Designing a nanobody against the histidine utilization repressor

Our target is the histidine utilization repressor of Enterobacteriaceae, a bacterial regulator of histidine breakdown, and the sequence here may cover just one domain of it.

Target sequence: MYSSRSRSAPAPFYETVKQDICKKIADGVWQPHDRIPSEAELVAQYGFSRMTINRALRELTDEGWLVRLQGVGTFVAEPKRPVRAV

Starting nanobody, 120 residues: QVQLQESGGGLVQAGGSLRLSCAASGSTFRIIFTGWYRQAPGKEREQVAGILSNGSTYYADSVKGRFTISRDNDTVYLQMNSLKPEDTAVYYCAAVVRDRYTYNLYPVYWGQGTQVTVSS

Modelled complex:
């Protein structure tokens, strides 16, 4: 019960990427239908592995924040139709 | 539905220019993004440039400063300057459409491609 506020490990890198992307969307830096940087561009920007970036994008897509169109790009999802909880 | 027709490809000498056109027809007001993609023999298709319905643009690093994407009505253009032999490829346009009925569904429509050949 009285565990310290420090945890045994920091948040996984993919969770950090997810939080940052969600913040950009929430703050309006990226608007609905905007193209976000590619996996390769995000790898270069964050300095994390491709597997880490891919997991973050996959989870955000599953959660309804993003639309991934293979061979085309990744886009910010349109808001306001609660197809799934976000 | 959206139909796309590419045109403007051909043979050009290195250092030359070409202008590709992607004419869209059908339910074009639902297009949120149009992109140009290219595929050289034995290589994977790569994104070259794109334009959002709001006018924002994207360019691959390999073409920045040489290629310009623009839109006039239902036609998207790719102006290709300072062409190099490595730009030789089939160029495709693709349109991302917001589905009329299904939330968060974005069908993609492709053109048939136009050949660009840059000779040395």
């Amino acid at each position: 019960m009285y565990s310290s506020r420090s945890r045994s490990a920091p948040a996984p890198f993919y969770e950090t990427v997810k939080q940052d992307i969600c913040k950009k969307i929430a703050d309006g830096v990226w608007q609905p239908h905007d193209r976000i940087p590619s996996e390769a561009e995000l790898v270069a920007q964050y300095g994390f592995s491709r597997m880490t970036i891919n997991r973050a994008l996959r989870e955000l897509t599953d959660e309804g924040w993003l639309v991934r169109l293979q061979g085309v790009g990744t886009f910010v999802a349109e808001p306001k139709r609660p197809v799934r909880a976000v | 539905q959206v139909q796309l027709q590419e045109s403007g490809g051909g043979l050009v000498q290195a250092g030359g220019s070409l202008r590709l056109s992607c004419a869209a027809s059908g339910s074009t007001f639902r297009i949120i993004f149009t992109g140009w993609y290219r595929q050289a023999p034995g290589k994977e298709r790569e994104q070259v440039a794109g334009i959002l319905s709001n006018g924002s643009t994207y360019y691959a690093d390999s073409v920045k400063g040489r290629f310009t994407i623009s839109r006039d009505n239902d036609t998207v253009y790719l102006q290709m300057n300072s062409l190099k032999p490595e730009d030789t490829a089939v160029y495709y346009c693709a349109a991302v459409v917001r589905d009329r009925y299904t939330y968060n569904l974005y069908p993609v429509y492709w053109g048939q491609g136009t050949q660009v050949t840059v000779s040395s």

The site combines strand residues Val67, Leu69, Val72 and Phe75 with two loop regions, one containing His33, Asp34 and Arg35, the other running from Ala77 to Arg81. Glu41 contributes from a helix. Numbering is sequential along each chain, without an antibody scheme, and every mutation is in the binder. All the structures and outcomes we discuss are predicted by a model, and none comes from an experiment.

At the outset, the nanobody's CDR1 and CDR2 loops lie against the target's His33 to Arg35 stretch. CDR3 reaches across the strands to target Glu78, while framework residues Tyr37 and Trp110 meet target Val72.

Round one combines Y58Q in CDR2 with R98K in CDR3, and the pair is predicted to be neutral. Like the tyrosine, Gln58 rests against target Arg35, and it adds a hydrogen bond to that residue's backbone. Where Arg98 only grazed target His33 and Glu78, lysine contacts both and forms a salt bridge with Glu78. These extra interactions bring no net benefit, so we keep the starting design.

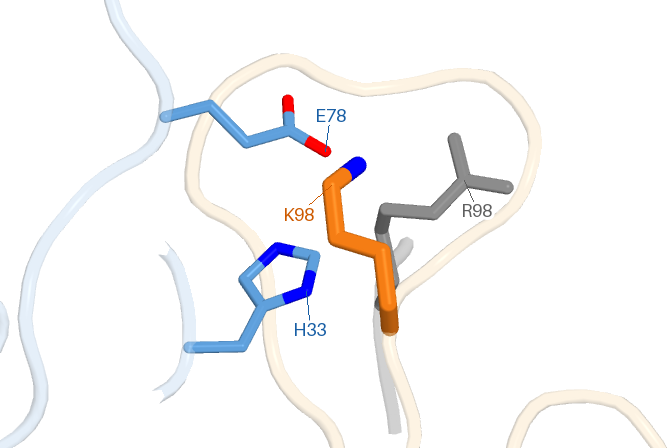
R98K beside target His33 and Glu78, with the old side chain in gray, the new one in orange and target residues in blue. Only one of the repeated predictions is pictured each time, with dashes for its possible hydrogen bonds; the text follows the consensus of the predictions, so the two can differ.

Round two tries I32V in CDR1, and predicted affinity falls. Ile32 leans on target His33, but with valine, one carbon shorter, the model cannot place the binder reliably. Lost contact with the histidine is a possible cause, though we cannot see it directly. Isoleucine stays.

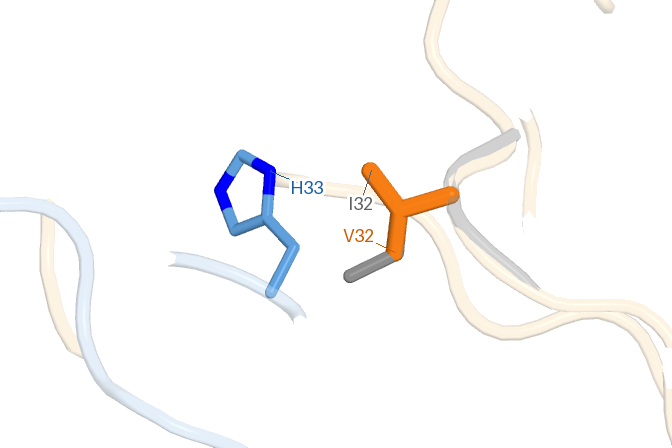
I32V near target His33, with the variant laid onto the earlier design's pose.

In round three, Y106Q in CDR3 is strongly disfavored by the calculation. Tyr106 hydrogen-bonds to target His33 and lies against His33, Val67 and Leu69. The glutamine variant has no dependable binding pose, plausibly because a polar amide makes a poor cover for the valine and leucine. We drop it.

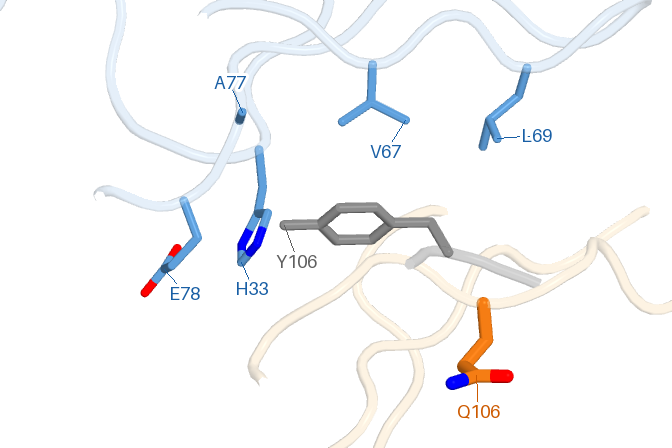
Y106Q among target His33, Val67, Leu69, Ala77 and Glu78.

Round four brings L52N in CDR2, which is predicted to be beneficial. Both side chains sit against target Asp34, and elsewhere binder Arg98 settles against target Glu78. An amide may suit the charged loop better than a greasy leucine does, although the local contacts alone don't explain the gain. This becomes the best design so far.

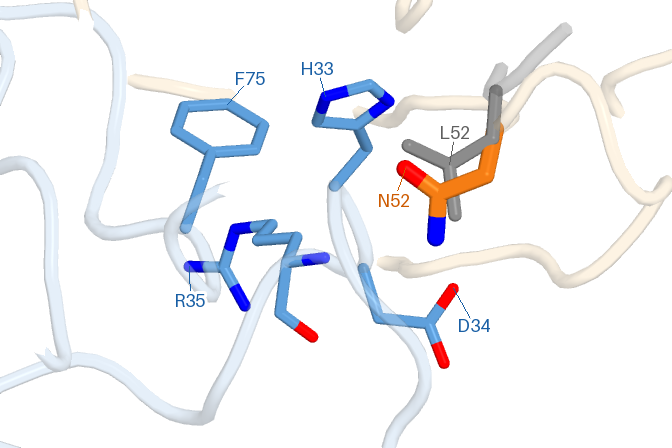
L52N beside target His33, Asp34, Arg35 and Phe75.

Round five pairs F33M in CDR1 with S56T in CDR2, and predicted affinity drops. Binder Phe33 touches both Arg35 and Phe75 of the target, whereas methionine keeps only Phe75. Thr56 loses the serine's faint contact with target Asp34, and binder Asp61 comes near the like-charged target Glu41. A flat ring may be the better partner for arginine, but we cannot separate the two mutations. Neither is kept.

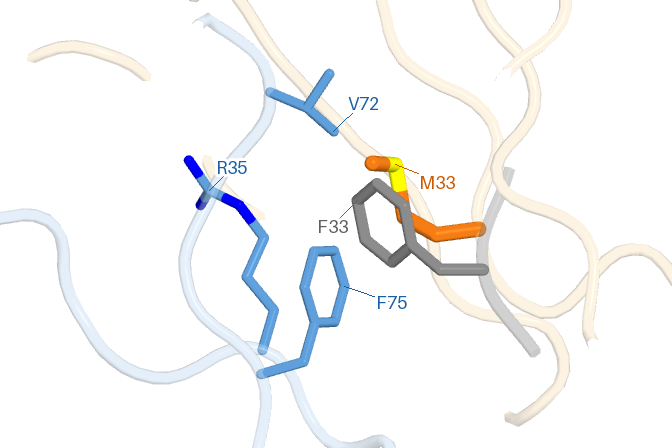
F33M near target Arg35, Val72 and Phe75.

With F33Y and Y106L in round six, predicted affinity rises. Tyr33 retains the ring's contacts with target Arg35 and Phe75. Leu106 gives up target His33 but still covers Val67 and Leu69, which, set beside the glutamine result, suggests that nonpolar contact matters more here than the hydrogen bond. Elsewhere, binder Asn52 gains a hydrogen bond to the Arg35 backbone, Tyr58 reaches target Glu41, and Arg98 trades packing against Glu78 for packing against His33. The credit belongs to the pair, and both mutations join the best design so far.

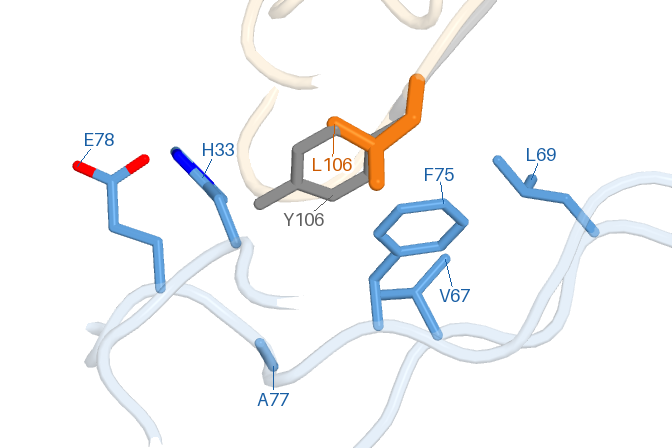
Y106L among target His33, Val67, Leu69, Phe75, Ala77 and Glu78.

Round seven, Y33H with N52S, is predicted to be highly deleterious. The new histidine still meets target Arg35 and Phe75. But Asn52 was hydrogen-bonding to the backbone of target His33 and Arg35 and touching Asp34, while serine merely brushes Arg35. Binder Tyr58 also leaves target Glu41, and Tyr103 leaves Lys80. The missing backbone bonds are a likely cost, though the smaller ring may contribute too. We discard both.

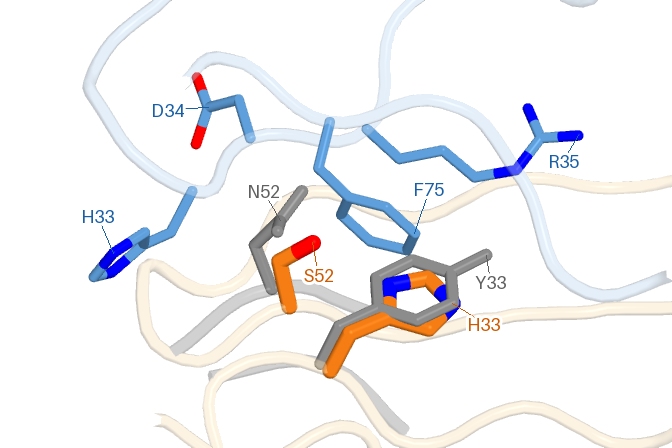
Y33H and N52S beside target His33, Asp34, Arg35 and Phe75.

Round eight tests Y33K alone, and predicted affinity falls steeply. With the ring gone from target Arg35 and Phe75, no convincing complex emerges. Lysine would put positive charge beside an arginine and offer the phenylalanine no aromatic face, which may explain the result. Tyrosine remains.

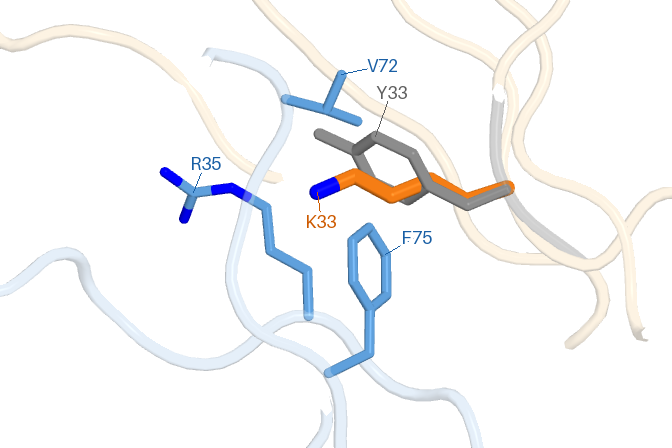
Y33K near target Arg35, Val72 and Phe75, with the variant laid onto the earlier design's pose.

I32V returns in round nine and is predicted to be neutral. Valine now holds the contact with target His33, although binder Tyr58 loses target Glu41 and Arg98 loses its salt bridge to Glu78. The mutations adopted since round two apparently make the shorter side chain tolerable. The best design so far is unchanged.

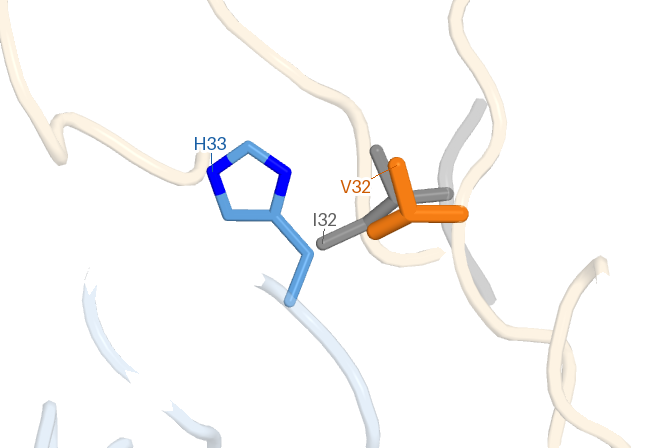
I32V next to target His33.

Round ten introduces N104F and V108L in CDR3, and the calculation heavily disfavors them. Asn104 nestles against target Val67, Ala77 and Glu78, hydrogen-bonding to the Glu78 backbone, while Val108 touches target Val72. The variant's pose is too uncertain to read. Phenylalanine has no side-chain group for that bond, and either larger residue could crowd the interface. Both are set aside.

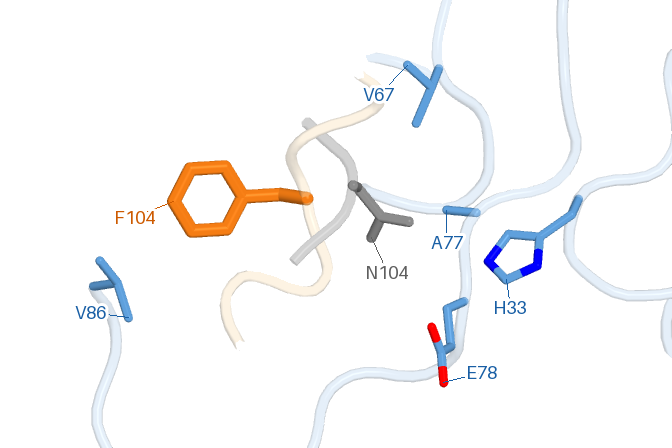
N104F among target His33, Val67, Ala77, Glu78 and Val86.

In round eleven, I32N and V96W send predicted affinity sharply down. Ile32 had rested on target His33, and Val96, in CDR3, on target Leu69 and Phe75. Again the model finds no trustworthy arrangement. Tryptophan may be too bulky for the valine's space, or asparagine too polar for the isoleucine's role. We keep neither.

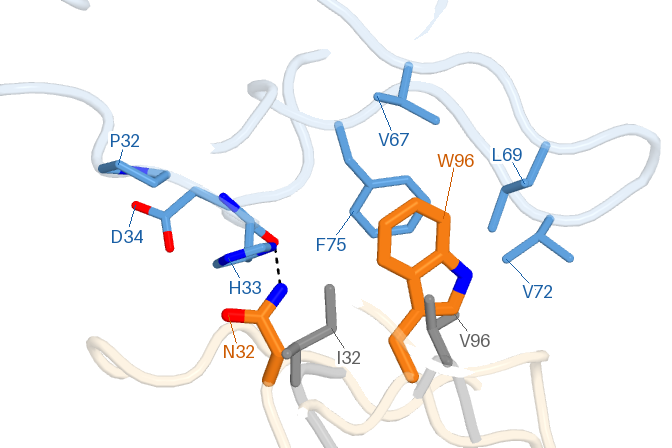
V96W and I32N with target His33, Leu69, Phe75 and neighboring residues.

Round twelve combines I32V and N52S, which is predicted to be deleterious. Val32 still touches target His33, but Ser52 lacks the asparagine's backbone hydrogen bonds and only skims target Asp34. New packing by binder Gln47 against Arg35 and Leu106 against His33 does not compensate. Since I32V alone was neutral on this design, the serine is the likelier cause. The pair is dropped.

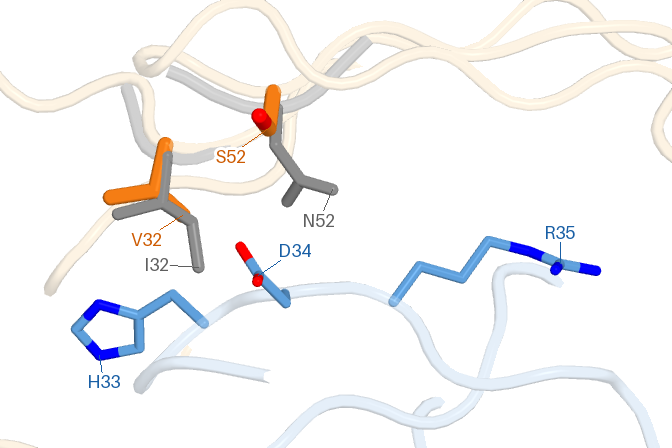
N52S and I32V beside target His33, Asp34 and Arg35.

For round thirteen we have Y58D and V108M, and the predicted loss of affinity is large. Met108 touches target Val72, as valine did. Asp58 replaces the ring's contacts with target Arg35 and Glu41 by a salt bridge to Arg35. Around it, hydrogen bonds disappear from binder Gln47 to Arg35, Asn52 to the Arg35 backbone, and Asn54 to Asp34, though Asn52 gains one to Asp34 and Gln47 now lies against Arg35. The new charge may disturb this network, but methionine could share the blame. Neither goes forward.

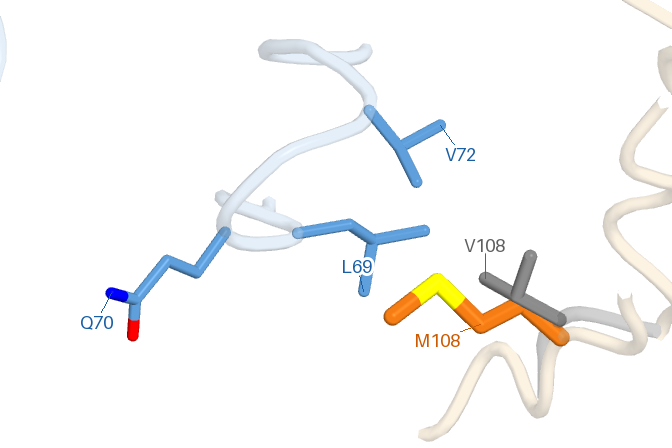
V108M near target Leu69, Gln70 and Val72.

Round fourteen's mutation, I32E, is strongly disfavored in the calculation. Once glutamate replaces the isoleucine against target His33, the binder has no well-defined position. A charge probably fits poorly where a branched hydrocarbon sat, especially with target Asp34 next along the chain. We retain isoleucine.

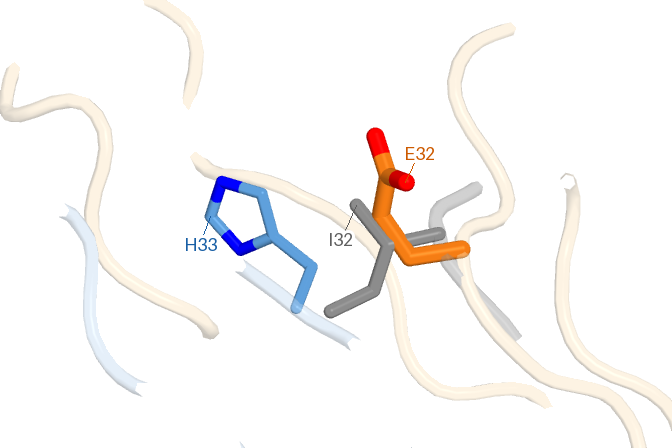
I32E next to target His33.

In round fifteen, Y58W leaves predicted affinity essentially level. Tryptophan preserves the contacts with target Arg35 and Glu41 and adds a hydrogen bond to Glu41, while binder Asn52 loses its bond to the His33 backbone. Gain and loss may cancel, and Tyr58 stays.

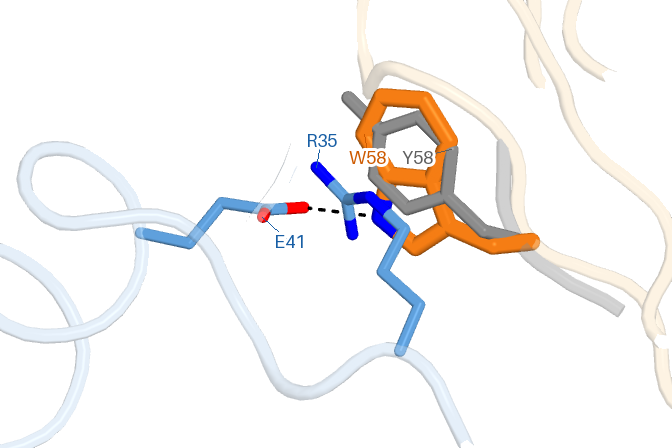
Y58W beside target Arg35 and Glu41.

Round sixteen couples S56N in CDR2 with Y103I in CDR3, and the calculation favors the pair. Asn56, like serine, hardly reaches target Asp34, and Ile103, like tyrosine, lies against target Glu78 and Lys80. Binder Tyr58 exchanges its Glu41 contact for a hydrogen bond to the Arg35 backbone. The contacts offer no clear reason for the gain, but both mutations enter the best design so far.

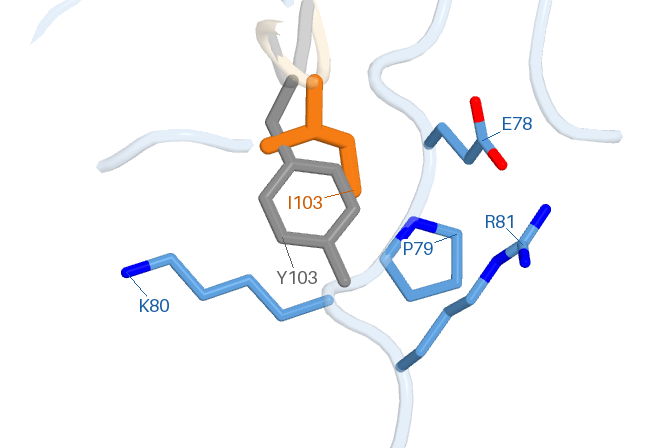
Y103I alongside target Glu78, Pro79, Lys80 and Arg81.

Round seventeen applies I32V and N52S to this updated design, with a neutral predicted effect. Val32 keeps target His33. Ser52 again forfeits the backbone bonds, but now hydrogen-bonds to target Asp34, while binder Asn56 settles against Asp34 and Asn54 against target Gln31. Binder Tyr58 loses its backbone bond, and Trp110 slips off target Val72. The rearranged CDR2 may cushion what was costly in round twelve, but with no gain, the pair is not adopted.

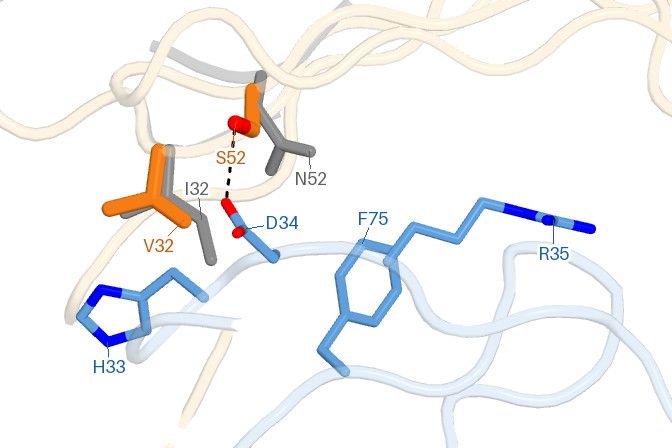
N52S and I32V near target His33, Asp34, Arg35 and Phe75.

Round eighteen makes N104E, and predicted affinity plunges. Glutamate forms a salt bridge with target Lys80 but abandons the asparagine's fit against Val67, Ala77 and Glu78, including the backbone hydrogen bond. Farther off, binder Asn52 and Tyr58 lose contacts with the His33 to Arg35 loop. One ion pair seems a poor exchange for that close fit, so Asn104 stays.

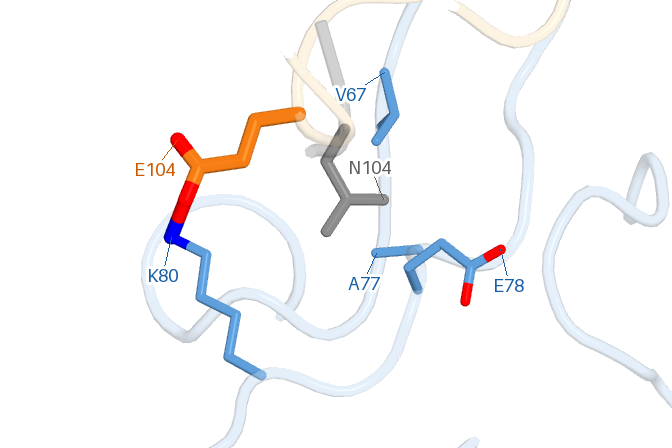
N104E among target Val67, Ala77, Glu78 and Lys80.

The best design overall is therefore the one from round sixteen, carrying F33Y, L52N, S56N, Y103I and Y106L. The calculation favors it over the start by a wide margin and models its interface with confidence.

Final sequence: QVQLQESGGGLVQAGGSLRLSCAASGSTFRIIYTGWYRQAPGKEREQVAGINSNGNTYYADSVKGRFTISRDNDTVYLQMNSLKPEDTAVYYCAAVVRDRYTINLLPVYWGQGTQVTVSS

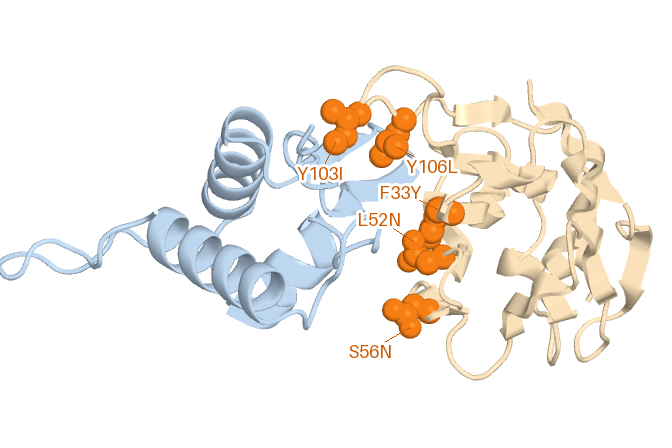
The whole final complex, with the target in pale blue, the binder in pale orange and side chains that differ from the start as orange spheres.

So what does this target want? Over its strands, the predictions favor nonpolar cover: binder Val96 against Leu69 and Phe75, Leu106 against Val67 and Leu69, and Val108, Tyr37 and Trp110 around Val72. At binder position 33 they favor a tyrosine or phenylalanine ring spanning target Arg35 and Phe75, and at 32 a branched nonpolar residue against target His33, most reliably isoleucine.

Along the target's loops, they favor neutral polar groups that reach the backbone, particularly binder Asn52 at His33 and Arg35, and Asn104 at Glu78. Binder Gln47, Asn54 and Tyr58 extend that network, Arg98 pairs with target Glu78, and Ile103 lies against Glu78 and Lys80.

The predictions disfavor glutamate at binder positions 32 and 104, lysine at 33 and glutamine at 106. Extra bulk at 96, 104 or 108 and aspartate at 58 also call for caution, though these were tested only in pairs. Above all, a new salt bridge is no guarantee of higher predicted affinity, especially when it displaces close packing and backbone hydrogen bonds.